# Tuning a helical minibinder against a transposase IS200-like domain

The binder covered a largely hydrophobic surface, formed mostly by helices and loops and edged with polar side chains, on a transposase IS200-like domain-containing protein from Bacteroidota. It was a minibinder of 70 residues that laid two helices across this surface.

Target sequence: MNYEFTGGYKIRDQFGLFFMTFTVVEWIDLFSRKLCKDILVKNMQHCRMRKELLVGAYVIMTNHMHVIWQSKSGRLSDTLRDYKSFCTKELINAIENNPESRKDWLLRAFEFHAKGTNQNKDYKIWTGNNHPEQIYTEEFLRTKLDYIHNNPVRAGWVAKPEDYLYSYASNYILGKGIMEIDYLF

Starting binder: MPELNTPEEIRRAEREFERLKRRIRELLARLRAASGSGSAEVDALRRELYRVHFQAHQVRNRLWAAARRQ

Structure prediction before any mutation:
């Protein structure tokens, strides 16, 4: 049984180092716009500054993002929930208040998915499952880091990982990035 | 990773953590100087960086656990 808890894996060790994926419902390409990717980065920075989140790696694609996160305070599940909520509010606001040719369609889709939950909210942009995988070994960490930074190369967007703006790769290779990351120290 | 149970063990871990942080900074500087994707040197630096990074992570977790017990 290799997928028994893929959709239901829990963060049992709230101090652990986790690989996770945040996916937009129906794989909608919500993050194709720079404005939306910037919201995702801003909220990660907020969680680093205010929620004791450590961001070891990240990449933002058009309909999902991959991260390696750890909570210094042992509140990883809470921070995950808060991040998704912060992003939802700001992404919906961005759709409502900026030029967006997909506005009506996006809002209807997100409203539809919200009505299918037991949660009291108007819009749902994230699938309910982040597929957390705790990283226990150097090999697994290396595999996930390589997976993360090669995503834009495999997608054909850039020739080299460090050329993609919305990835931690430039922090490692160029010594700079659009946000600070925690080199796990 | 074993728990840190004595002040001496904690001090040793603190020194190791500082050493690993210096090593990471050195590796990052070398990686940047060698910038040019796909070279064998860049790949070797990345692998070593990942290894040292994981060691630092383990030591930091042990220190954090010890601090929570105090």
């Amino acid at each position: 049984m290799n997928y028994e808890f893929t959709g239901g894996y829990k963060i049992r060790d709230q101090f652990g180092l986790f690989f996770m994926t945040f996916t937009v419902v129906e794989w909608i390409d919500l993050f194709s716009r720079k404005l939306c990717k910037d919201i995702l980065v801003k909220n990660m920075q907020h969680c680093r500054m205010r929620k004791e989140l450590l961001v070891g790696a990240y990449v933002i694609m058009t309909n999902h993002m991959h991260v390696i996160w750890q909570s210094k305070s042992g509140r990883l599940s809470d921070t995950l929930r808060d991040y998704k909520s912060f992003c939802t509010k700001e992404l919906i606001n961005a759709i409502e208040n900026n030029p967006e040719s997909r506005k009506d369609w996006l809002l209807r889709a997100f409203e539809f998915h919200a009505k299918g939950t037991n949660q009291n909210k108007d819009y749902k942009i994230w699938t309910g499952n982040n597929h957390p995988e705790q990283i226990y070994t150097e090999e697994f960490l290396r595999t996930k880091l390589d997976y993360i930074h090669n995503n834009p190369v495999r997608a054909g967007w850039v020739a080299k990982p460090e050329d993609y703006l919305y990835s931690y790769a430039s922090n490692y290779i160029l010594g700079k990035g659009i946000m600070e990351i925690d080199y796990l120290f | 990773m074993p728990e840190l149970n004595t002040p001496e063990e904690i001090r040793r871990a603190e020194r190791e953590f500082e050493r690993l942080k210096r090593r990471i900074r050195e590796l990052l500087a070398r990686l940047r100087a060698a910038s040019g994707s796909g070279s064998a040197e860049v790949d070797a630096l990345r692998r070593e960086l990942y290894r040292v990074h994981f060691q630092a992570h383990q030591v930091r977790n042990r220190l954090w656990a010890a601090a929570r017990r105090q």

All structures were predicted, and every outcome rested on scoring those models rather than on measurement. Each step made one mutation in the parent, meaning the best design so far, and compared the result with it.

## Along the binder's second helix

The first step, F54M, changed a binder phenylalanine that lay against the target's Tyr136, Thr137, Glu138 and Leu141. The variant was inferior to the parent by the score, and the prediction could not place it reliably on the target. Methionine is hydrophobic but narrow and flexible, so it probably covered this patch less well than a rigid ring.

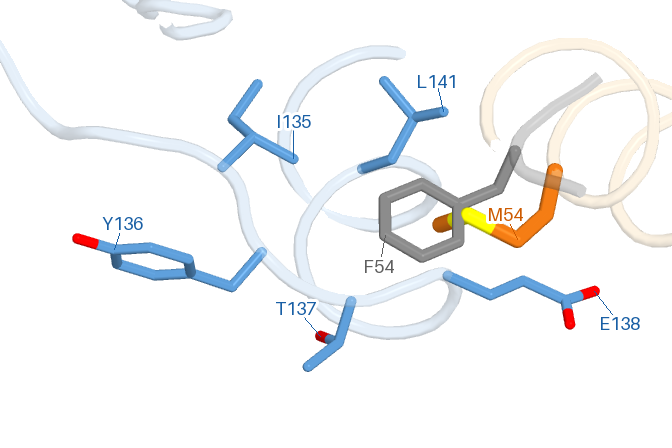
F54M beside target Tyr136, Thr137, Glu138 and Leu141, with the old side chain gray, the new one orange and the target's residues blue. The close-ups each come from a single predicted structure, whose polar contacts are dashed; the discussion ignores those that don't recur across predictions.

Further along, W64M replaced the tryptophan resting on target Leu54 and Lys72. By the score this mutant was inferior, and its position on the target was uncertain. A broad indole can cover both a leucine and the aliphatic stem of a lysine, which methionine may have been too slender to do.

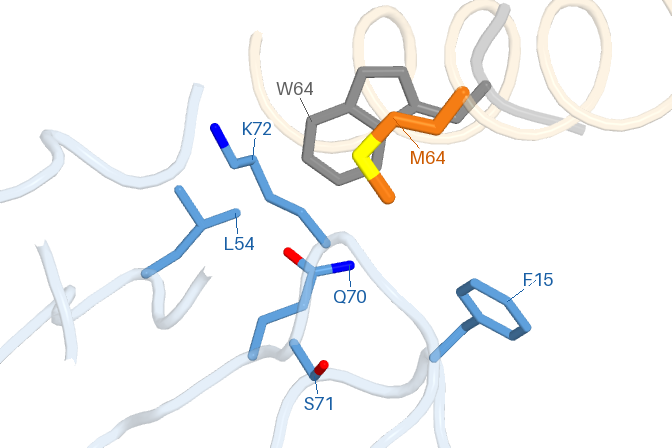
W64M with target Phe15, Leu54, Gln70 and Lys72.

R68E reversed the charge of an arginine that touched target Phe15 near the binder's C-terminus. The score rated it inferior, and no trustworthy complex emerged. Arginine can lie favorably against an aromatic face, whereas a carboxylate is likely to be a poor partner there.

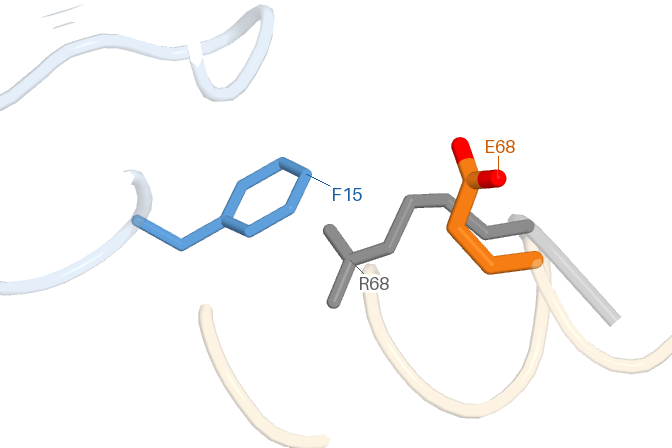
R68E, laid onto the parent's pose, near target Phe15.

A56L enlarged a binder alanine that had no consistent contact with the target. This variant proved inferior by the score and lacked a dependable binding mode. The contacts offered no explanation, though leucine may have crowded its neighbors.

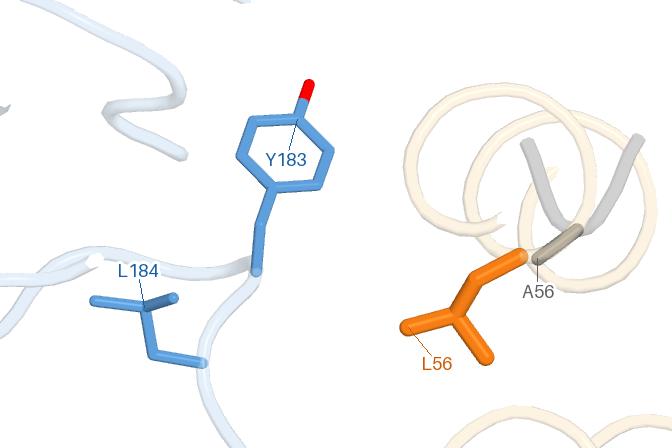
A56L near target Tyr183 and Leu184.

## Around target Leu174, Leu141 and Phe15

On the binder's first helix, L28F altered a leucine that sat against target Tyr172 and Tyr183. The parent remained superior by the score, and the mutant's placement was doubtful. Despite the aromatic neighbors, the space may have suited a branched side chain better than a larger, flat ring.

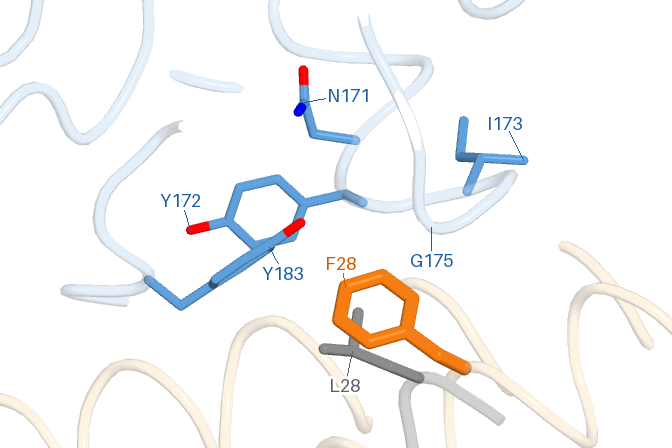
L28F among target Tyr172, Ile173 and Tyr183.

F54G removed the binder side chain that spanned the target's Tyr136 to Glu138 and Leu141. The result was inferior by the score, with no reliable model of the complex. Glycine leaves nothing to cover the patch and tends to destabilize helices. Together with the methionine result, this suggested a need for a bulky ring.

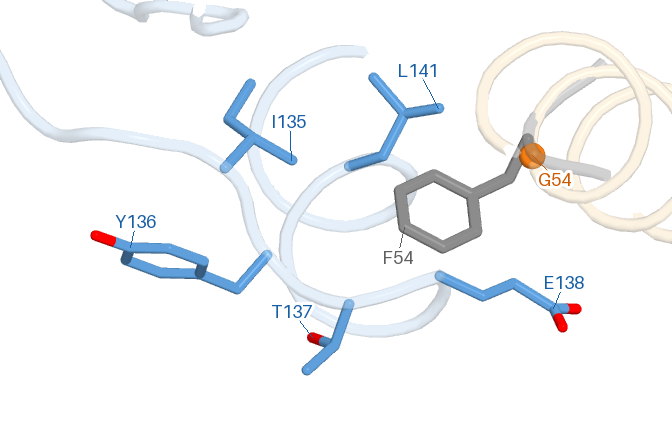
F54G, laid onto the parent's pose, opposite target Tyr136, Thr137, Glu138 and Leu141.

R32V put a short hydrophobic residue in place of the arginine touching target Leu174. It came out inferior by the score, and the model left its docking unresolved. Valine lacks arginine's reach and charge and is less comfortable in a helix, any of which could have mattered.

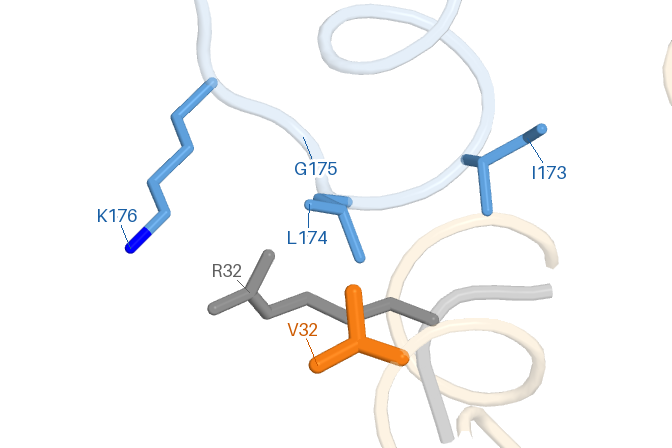
R32V beside target Ile173, Leu174 and Gly175.

With R68D, the binder arginine next to target Phe15 became an aspartate. The score judged this design inferior, and it could not be positioned with confidence. Both acids had now fared poorly, consistent with a preference for a long cationic side chain, although no neutral residue was tried.

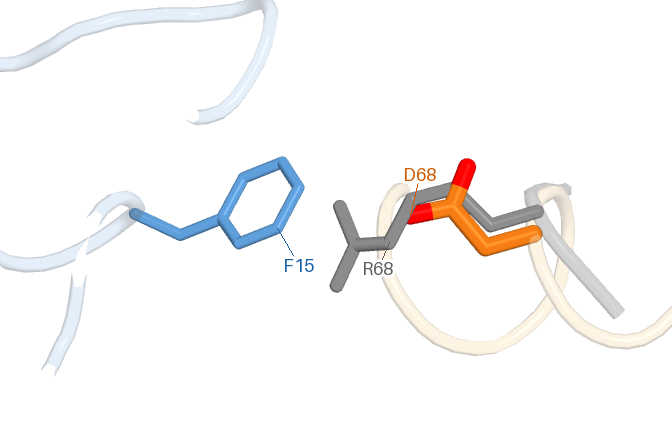
R68D, superimposed on the parent's pose, near target Phe15.

R32Y offered target Leu174 a phenol ring instead of the binder's arginine. This mutation was inferior by the score and gave no credible arrangement of the two proteins. Tyrosine restored the bulk that valine lacked, so size alone seemed insufficient.

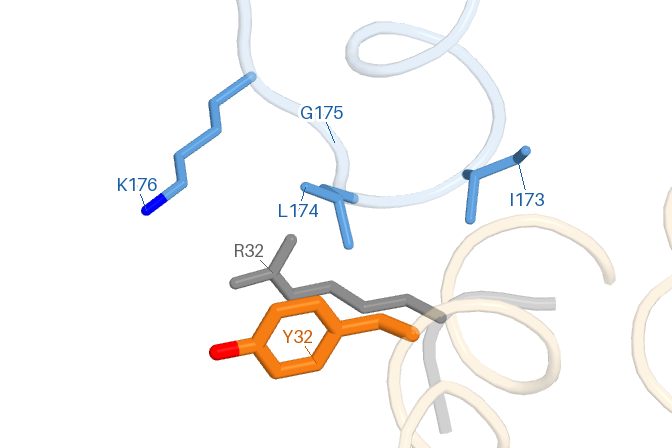
R32Y next to target Ile173, Leu174, Gly175 and Lys176.

R32W tried a still larger ring in place of the same arginine, beside target Leu174. By the score the variant was inferior, and its pose remained uncertain. Small and large replacements had fared alike, pointing to arginine's flexibility or charged tip as the useful feature.

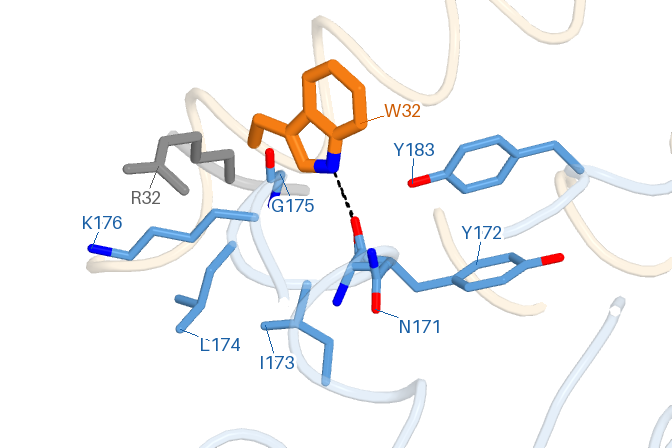
R32W with target Asn171 through Lys176 and Tyr183.

## The patch of target Tyr172, Tyr183 and Phe185

The next step was I24F, at a first-helix isoleucine that touched target Phe185. This design was far superior by the score and became the parent. Phe24 kept the contact with Phe185 and also reached target Tyr183, while the binder's His57 gained packing against target Leu184 and a hydrogen bond to its backbone. The ring probably bridged aromatic residues that isoleucine could not span, helping the binder settle against this end of the target chain.

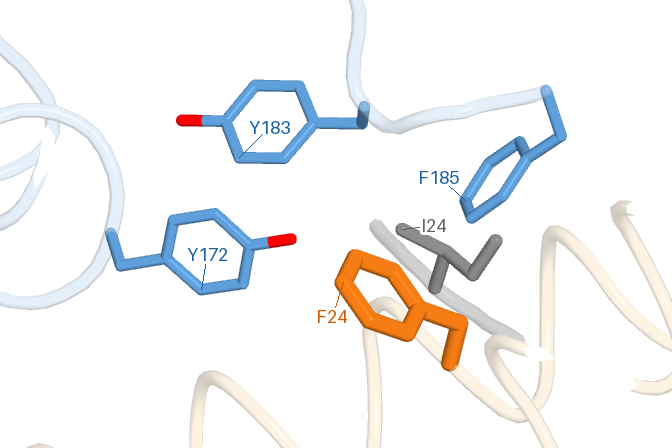
I24F facing target Tyr172, Tyr183 and Phe185.

F24L then exchanged that ring, which lay against target Tyr183 and Phe185, for an aliphatic side chain. The score placed the mutant far inferior to the parent, so Phe24 stayed. Leu24 touched only Phe185, and the binder's His53 lost its packing with target Tyr172, Tyr183 and Phe185. Binder Arg32 picked up a contact with target Leu174, and His57 a hydrogen bond to target Gln70, but these evidently did not compensate. With isoleucine and leucine both well behind, the ring's size and shape appeared to matter beyond simple hydrophobicity.

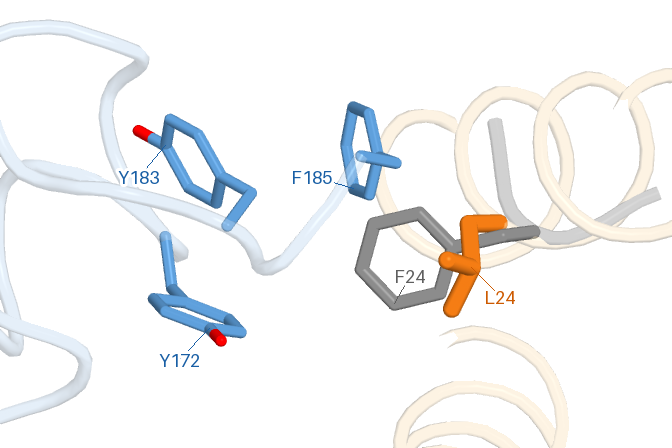
F24L opposite target Tyr172, Tyr183 and Phe185.

H53A trimmed a binder histidine that touched target Tyr172, Tyr183, Leu184 and Phe185, and that hydrogen-bonded to Tyr172 and the backbone of Tyr183. The variant was superior by the score and took over as the parent, now carrying I24F and H53A. Ala53 touched only Phe185, but the binder's Phe24 now reached Tyr172. Binder Arg46 also formed a salt bridge with target Asp146 and leaned against His149, while binder Tyr50 lost a hydrogen bond to Asp146.

Removing the histidine may have made room for Phe24 and spared the cost of burying a polar group. A residue with many contacts was thus not necessarily the best occupant of its site.

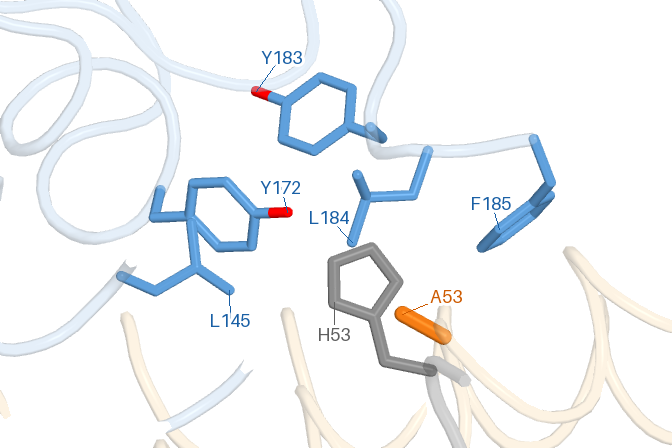
H53A among target Leu145, Tyr172, Tyr183, Leu184 and Phe185.

## The polar margins

W64Y substituted a smaller aromatic residue for the tryptophan lying across target Leu54 and Lys72. It was inferior to the new parent by the score. Tyr64 retained Lys72 but no longer met Leu54. Considered with the earlier methionine, this implied that the site favored the full breadth of the indole.

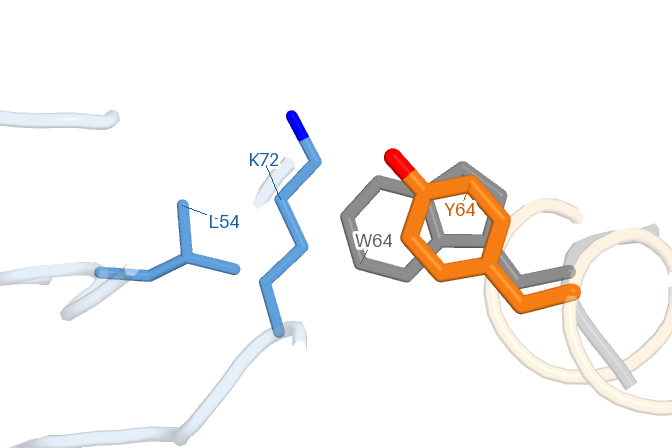
W64Y beside target Leu54 and Lys72.

R32F changed an arginine whose contacts had shifted since the starting design. In this parent it hydrogen-bonded to target Tyr183 and the backbone of Asn171 and Tyr172, and lay along Ile173 and Gly175. The score found the mutant inferior. Phe32 touched only target Leu174, while binder Arg46 lost its contacts with target Asp146 and His149, and binder Tyr50 lost a hydrogen bond to target Tyr168. Arginine can reach backbone carbonyls and donate several hydrogen bonds at once, a plausible advantage over every replacement tried here.

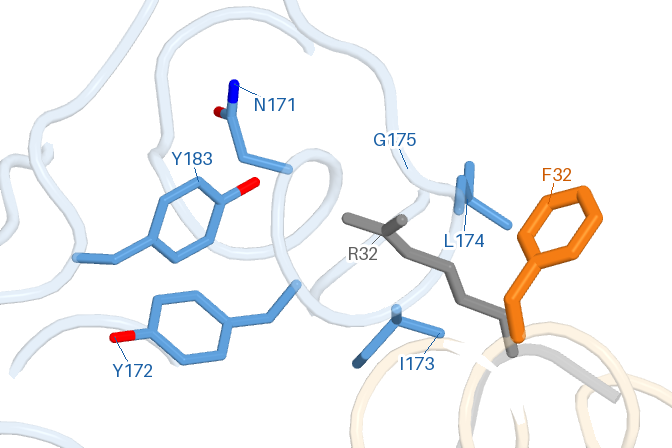
R32F with target Asn171 through Gly175 and Tyr183.

R60Y replaced a binder arginine that hydrogen-bonded to target Gln70 and the backbone of Leu184 while resting on Phe185. By the score, the parent was superior and was kept. Tyr60 preserved the Phe185 contact but neither hydrogen bond. Elsewhere, binder Tyr50 lost its bond to target Tyr168, Ala53 parted from target Phe185, and Trp64 from target Leu54. The rigid phenol probably could not reproduce the guanidinium's bridging geometry and may have shifted the helix.

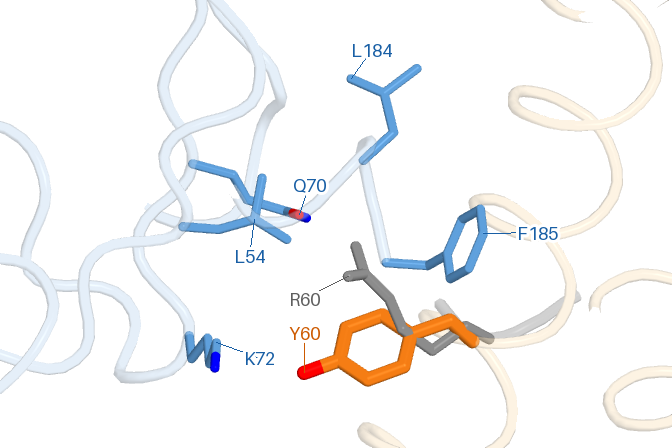
R60Y near target Gln70, Leu184 and Phe185.

R51N shortened and neutralized the binder arginine that touched target Glu138. The two designs were about level by the score, and the mutation was not carried forward. Asn51 kept the Glu138 contact and hydrogen-bonded to target Arg142. Binder Gln55 gained a hydrogen bond to Glu138, and binder Phe54 reached target Ile135. These additions brought no clear benefit, perhaps because polar contacts at an edge largely replace bonds to water.

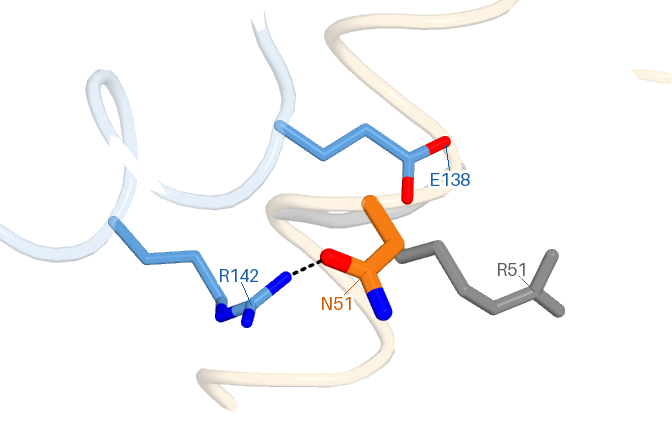
R51N beside target Glu138 and Arg142.

## The interface as a whole

The best design overall carried I24F and H53A. It was far superior to the starting binder by the score, and its interface was predicted with confidence.

Final binder: MPELNTPEEIRRAEREFERLKRRFRELLARLRAASGSGSAEVDALRRELYRVAFQAHQVRNRLWAAARRQ

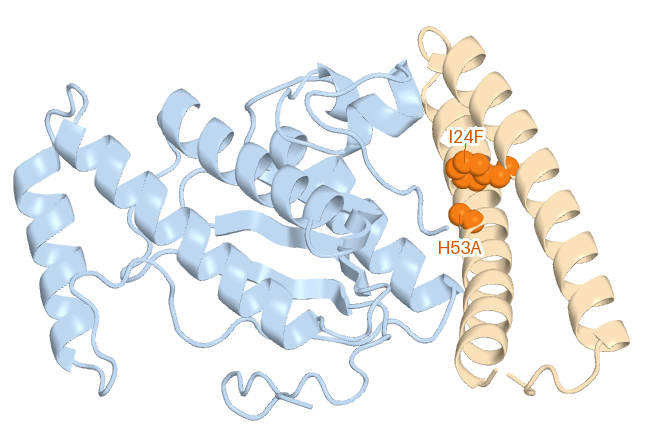
The whole final complex, with the target pale blue, the binder pale orange and the side chains that differ from the start shown as orange spheres.

The predictions favored close hydrophobic packing over the target's Tyr172, Tyr183 and Phe185, with phenylalanine at binder position 24 and a small alanine at 53, a change tested only alongside Phe24. They also favored Phe54 against target Tyr136 and Leu141, and Trp64 across target Leu54 and Lys72. In the starting design, Leu28 and Ala56 were preferred to the bulkier residues tried.

At the margins, the models favored arginines at binder positions 32 and 60, where they could bond to the target backbone, and at 68, beside target Phe15. Binder Arg46, Tyr50 and His57 supplied further polar contacts but were never varied, while position 51 tolerated asparagine. The changes to avoid, according to these predictions, were shrinking the aromatic residues at 24, 54 or 64, placing an acid at 68, and trading the hydrogen-bonding arginines at 32 or 60 for hydrophobic or aromatic side chains.